A binder at this site on bacterial D-aminoacyl-tRNA deacylase faces two chemical tasks. It must satisfy the backbone hydrogen-bonding groups along the edge of a β-strand, and it must cover the partly hydrophobic surface beside that strand.

Target sequence: MVQRVSRARVLVDGEVVGACGPGLLVLLGVMQGDGEAEVRWIADRIAGYRVFADDQGRMNRSALELGREVLVVSQFTLAADGRRGRRPSFDRAAPPQVAEPLYEAVARDLEAQGLAVARGRFGAMMAVELVGDGPATFLLESPSGGSAQG

The starting minibinder, 94 residues long: MSDGELFKDTLFNYLGVTDEDDDIVTVDIDERPDETTIIINFFNLNYRITFKEALMGVLKSSNIVREKLGKPLPYTLYLIPSDPKNLTVRVIIQ

Co-folded model of the target and the binder:
Amino acid sequence: MVQRVSRARVLVDGEVVGACGPGLLVLLGVMQGDGEAEVRWIADRIAGYRVFADDQGRMNRSALELGREVLVVSQFTLAADGRRGRRPSFDRAAPPQVAEPLYEAVARDLEAQGLAVARGRFGAMMAVELVGDGPATFLLESPSGGSAQG
Amino acid sequence: MSDGELFKDTLFNYLGVTDEDDDIVTVDIDERPDETTIIINFFNLNYRITFKEALMGVLKSSNIVREKLGKPLPYTLYLIPSDPKNLTVRVIIQ
């Protein structure tokens, strides 16, 4: 899930562990079988998705083009959408020891592209505060996953 | 219709639920002259409503209400890894 925000921050135990100004909040779920290709695909889409206004007010600019900030938050339950009535909830989610490196790899790929990236705290109870910046809310799914991802 | 009720109606229409579905979603609205607080609780996620549907419903409803009001609509997502079937959202309209 990708949301354009005017600001966002993550609090753990009442303390801010990550924050961004104008930019993108990304809630990221990692599924079983996700790997390097899925990391690269998602990071490229986040960085290049044209959801910011140009000089004429049209959504023609990306976070990368404008040097916008990104706050990446891991959300385990986003990966649990394995079709209702077929499987138990969360059986498609990657286990924490697999999910955490891939979550970090997305953040690092975005940084390597030149974006300022902030992070939540993987596996912690988090309060995610945000102020949305218009109707720019999107779900991006990697093609190899076959299920919806945040 | 109040701003809180607009939020609730927008969310419920998106999710295809009513007040009778209080075992999967509740909305509590505290309307005051200077502030409205909306508490949304989702239960039993991935039974009738997926986590993605709940989150997208909140985000889309927030965007619609914000556009109508012409002002920021702050909200908080309470993410609890040990309780993944529940989601609590607080929305503040000032």

The binder's third strand pairs with the target, with binder Y75, L77 and L79 making backbone hydrogen bonds to target L130, V128 and M126, respectively. Its second helix lies against target M1, L78 and T137.

All structures and shifts in binding described here come from a computer model's assessment of each interface, not from measurement. Each design is compared with its parent, the best design up to that point, and its changes are kept only if predicted affinity increases.

## P84I

Binder P84 sits in a loop against target F76, T77 and F90. What does P84I do?

Prediction: Affinity stays about the same. Isoleucine keeps target F76 and T77 but loses F90, suggesting that partial coverage of this patch is enough.

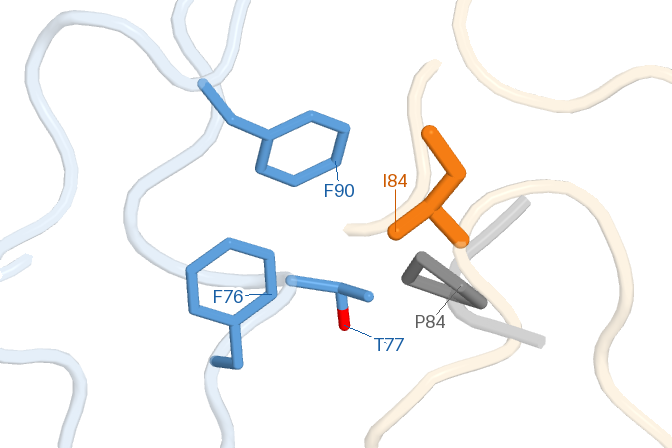
P84I, with the old side chain in gray, the new one in orange, and target F76, T77 and F90 in blue. Each close-up shows one of several predicted models, with close polar atoms joined by dashes; some don't hold up in repeat predictions, and the text doesn't count them.

## Y47D/P81I

In the binder's loops, Y47 has no steady target contact, while P81 rests on target G123, A124 and M125. How does Y47D/P81I fare?

Prediction: Affinity decreases. Binder I81 trades that packing for a backbone hydrogen bond to target M126, and D47 only grazes target R87. The cost could come from losing proline's fit or from altering the other loop, but the two cannot be separated.

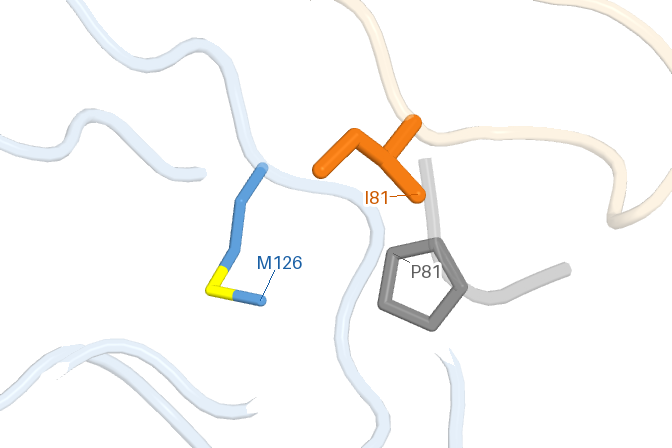
P81I beside target M126, with the old binder superimposed on the new pose.

## T50I

Binder loop residue T50 only brushes target R84. Does the more hydrophobic T50I matter?

Prediction: There is little effect on affinity. Isoleucine remains just as marginal to the interface, so it probably buries little extra surface.

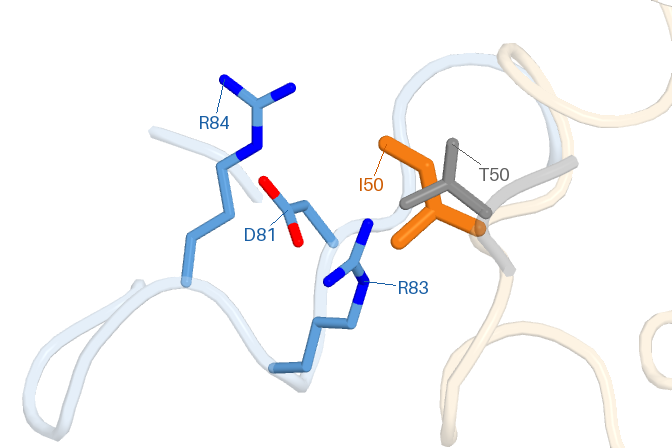
T50I near target D81, R83 and R84.

## Y75F/Y78E

On the binder's pairing strand, Y75 lies against target L130 and Y78 against target A127. What follows from Y75F/Y78E?

Prediction: Affinity holds roughly steady. Binder F75 keeps both the packing and the backbone bond, so the hydroxyl appears dispensable. Binder E78 leaves target A127 and only skims M126.

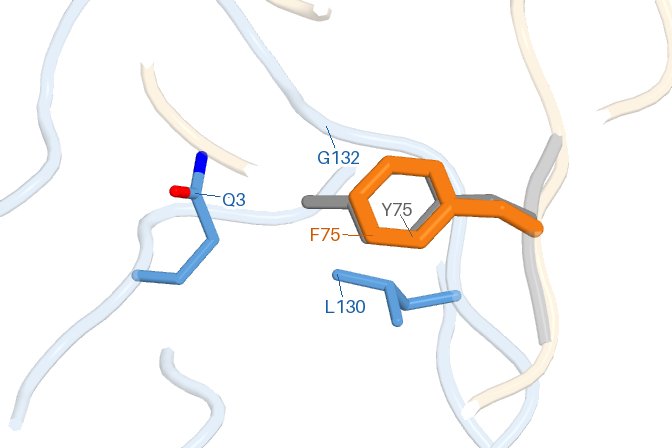
Y75F with target Q3, L130 and G132.

## N46Q/K52T

Binder loop residue N46 grazes target A80 and F90. In the second helix, K52 leans on target L78 and hydrogen-bonds to its backbone. What happens with N46Q/K52T?

Prediction: The design roughly matches its parent in affinity. Binder Q46 stays peripheral, while T52 meets target L139 instead, which may make up for lysine's lost contacts.

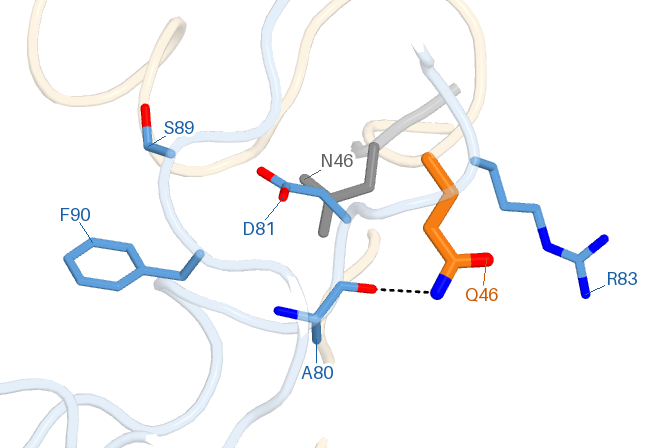
N46Q near target A80, D81 and F90.

## P84M

How does P84M, which puts a flexible side chain in place of the proline touching target F76, T77 and F90, affect binding?

Prediction: Affinity is essentially unchanged. Methionine reaches all three residues. Together with P84I, this suggests that the patch accepts several nonpolar shapes.

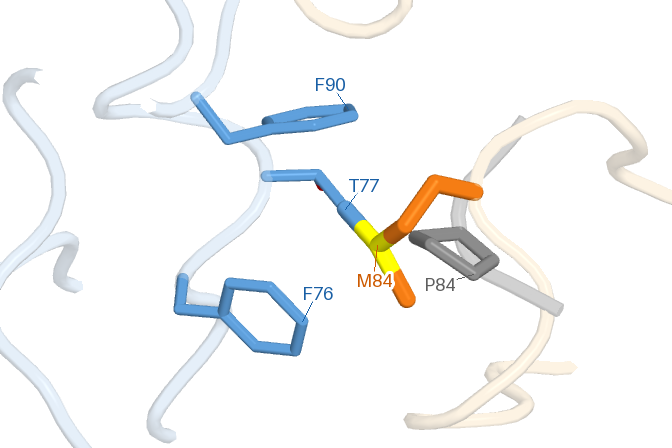
P84M with target F76, T77 and F90.

## L73W

Just before the binder's pairing strand, L73 makes only faint contact with target L130. What does the bulkier L73W do?

Prediction: Affinity remains similar. Tryptophan covers target G132, D133 and G134 and hydrogen-bonds to the G134 backbone. However, binder N63 loses target G134 and binder P74 loses target V131, so gains and losses may cancel.

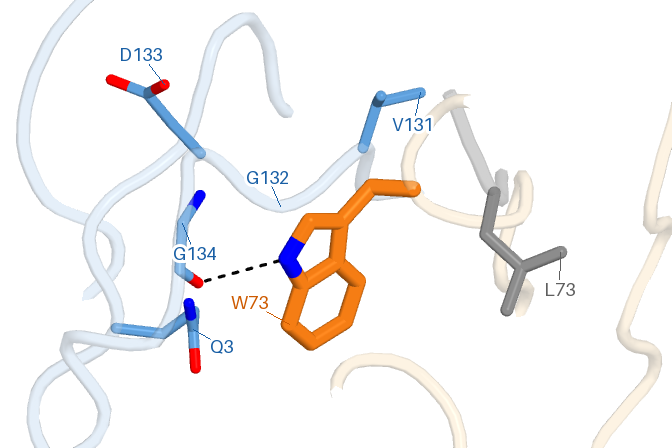
L73W with target Q3 and V131 through G134.

## P74I

Binder P74, at the start of the pairing strand, touches target V131. What is the effect of P74I?

Prediction: Affinity increases, and this design becomes the parent. Isoleucine packs against both target E129 and V131. A β-branched residue generally suits a strand better than proline does, which may help along with the longer reach.

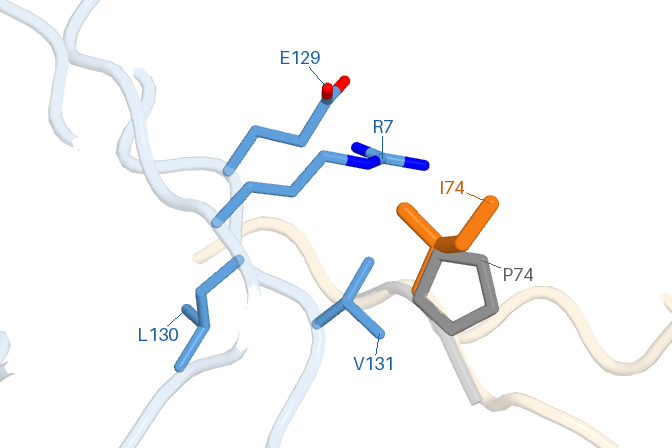
P74I with target R7, E129, L130 and V131.

## N63D/R66S

In the parent's second helix, N63 touches target P135 and hydrogen-bonds to T137. Binder R66 lies against target G134 and bonds to its backbone. What comes of N63D/R66S?

Prediction: Affinity stays level. Aspartate preserves asparagine's contacts, while serine makes no steady contact, suggesting that the arginine's bond is not essential.

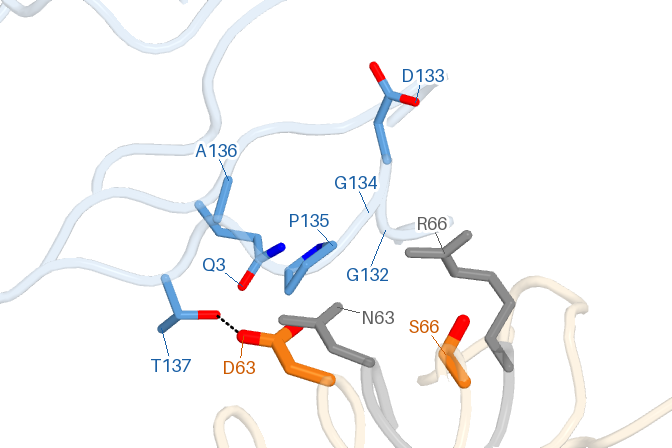
N63D/R66S near target G134, P135 and T137.

## R66E/I80N

Binder R66 bonds to the backbone of target G134, and binder loop residue I80 rests on target M125. How does R66E/I80N compare?

Prediction: Affinity increases, so both changes are carried forward. Binder E66 has no steady target contact, and N80 still rests on target M125. Elsewhere, target R83 gains packing from binder T50 and a salt bridge with binder E53. Contacts at the changed positions do not explain the gain, and neither change can be credited alone.

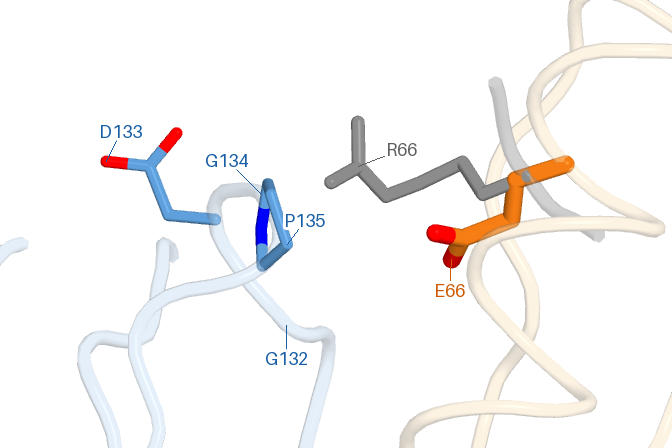
R66E near target G132, D133, G134 and P135.

## L79M/P81N

Binder strand residue L79 packs against target Q75 and V128, and binder P81 against target G123 and A124. What does L79M/P81N bring?

Prediction: This pair decreases affinity. Methionine keeps leucine's contacts and adds target L27, while asparagine shifts to target F76 and bonds to its backbone. Two more flexible residues may cost more to hold in place, but the contacts alone do not account for the result.

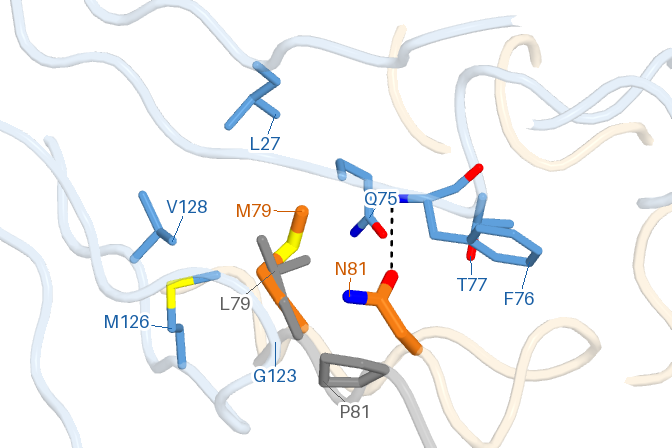
L79M/P81N with target L27, Q75, F76, G123 and V128.

## N46Y/P81D

Binder N46 now touches target P88, and binder P81 still sits on target G123 and A124. Where does N46Y/P81D leave binding?

Prediction: Affinity is about that of the parent. Tyrosine spreads over target A80, P88 and F90 and bonds to the T77 backbone, while aspartate moves to target F76. The tyrosine may offset the loss of proline, though neither change is tested alone.

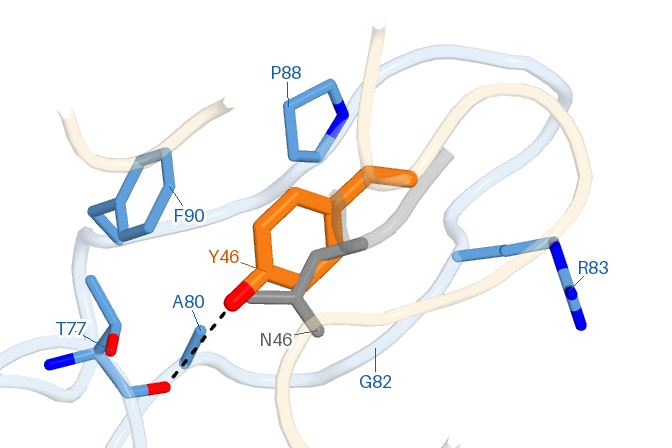
N46Y with target T77, A80, P88 and F90.

## Y75V

Binder Y75 meets target L130 through packing and a backbone bond. What happens when Y75V shrinks the side chain?

Prediction: The change increases affinity and joins the parent. Valine keeps both interactions, and the binder's helix gains contacts: L55 with target L78, L59 with target L130, and an N63 hydrogen bond to target Q3. A compact, strand-favoring residue may let the helix settle closer than tyrosine or phenylalanine allows.

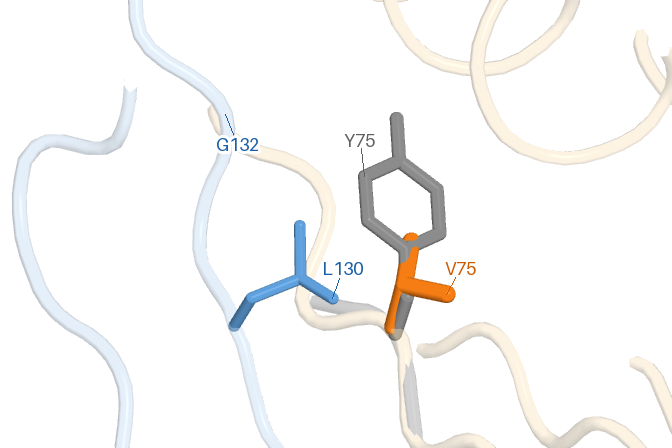
Y75V with target L130 and G132.

## T50E

Binder T50 has no steady target contact in this parent. Does a negative charge, from T50E, make a difference?

Prediction: Affinity hardly moves. Glutamate only brushes target G82 and R83, and probably remains mostly solvated.

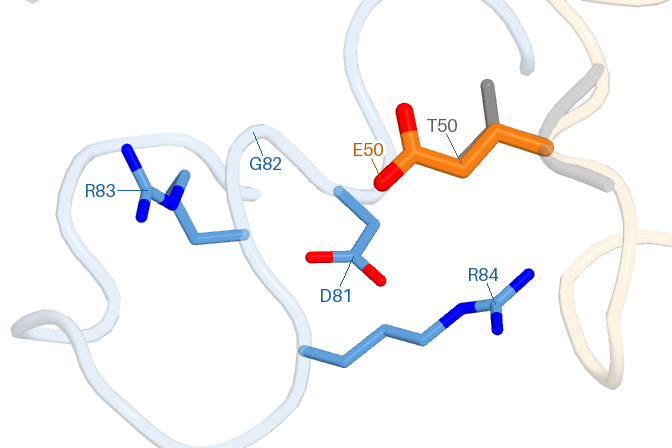
T50E near target D81, G82, R83 and R84.

## L59F

From the binder's second helix, L59 contacts target M1, L130 and T137. How does the aromatic L59F perform?

Prediction: No clear shift in affinity results. Phenylalanine adds target Q3 and L27, but binder L77 loses its packing on target L130. The ring may simply redistribute contact.

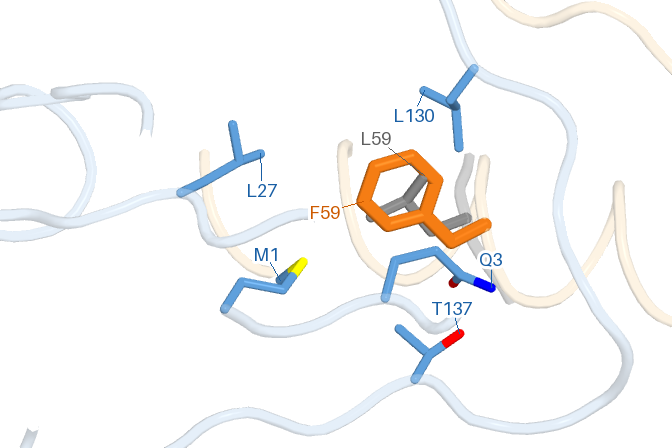
L59F with target M1, Q3, L27, L130 and T137.

## E53S

Binder helix residue E53 holds no steady target contact in this parent. What does E53S do?

Prediction: Affinity is much the same. Serine makes no steady contact either, suggesting that this parent does not depend on the charge.

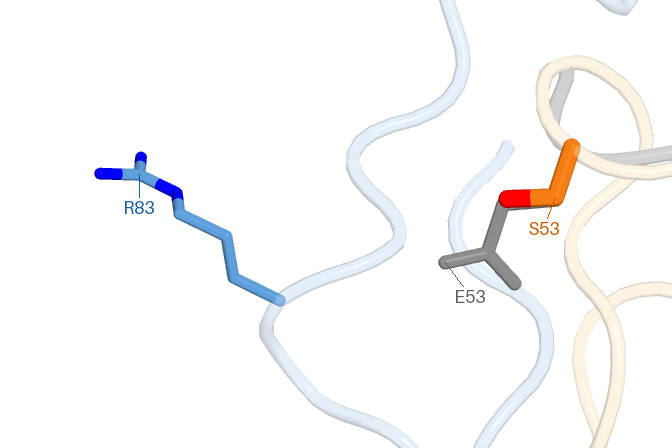
E53S near target R83.

## What the target favors

The best design carries R66E/P74I/Y75V/I80N, and its predicted affinity is far higher than that of the start.

Final sequence: MSDGELFKDTLFNYLGVTDEDDDIVTVDIDERPDETTIIINFFNLNYRITFKEALMGVLKSSNIVEEKLGKPLIVTLYLNPSDPKNLTVRVIIQ

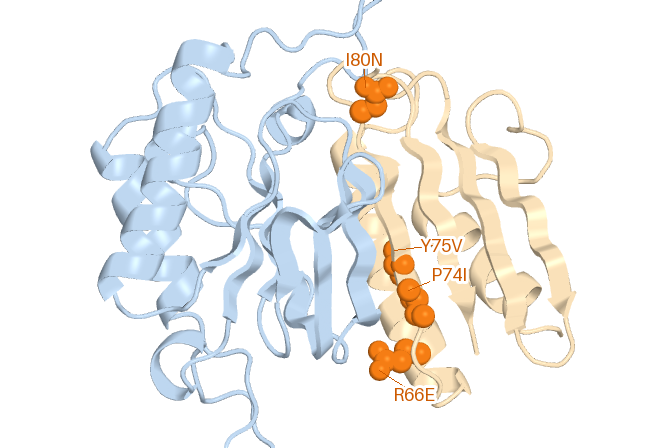
The final complex, with the target in pale blue, the binder in pale orange and side chains that differ from the start as orange spheres.

The predictions favor a binder strand whose positions 75, 77 and 79 pair with the backbone of target L130, V128 and M126. The clearest preferences are for β-branched, nonpolar residues: isoleucine over proline at 74, and valine over an aromatic ring at 75.

Alongside, the binder's helix presents hydrophobic F51, L55, M56 and L59 to the surface around target M1, T77, L78 and T137, while polar binder N63 bonds to target Q3 and T137. Binder position 84 accepts several nonpolar side chains against target F76. Binder E66 and N80 are supported only as a pair.

The predictions argue for caution in replacing binder P81, since two of the three designs that do so lose predicted affinity, although each carries a second change. They show no benefit from extra bulk at binder positions 59 and 73, or from adjusting charge at 50 and 53.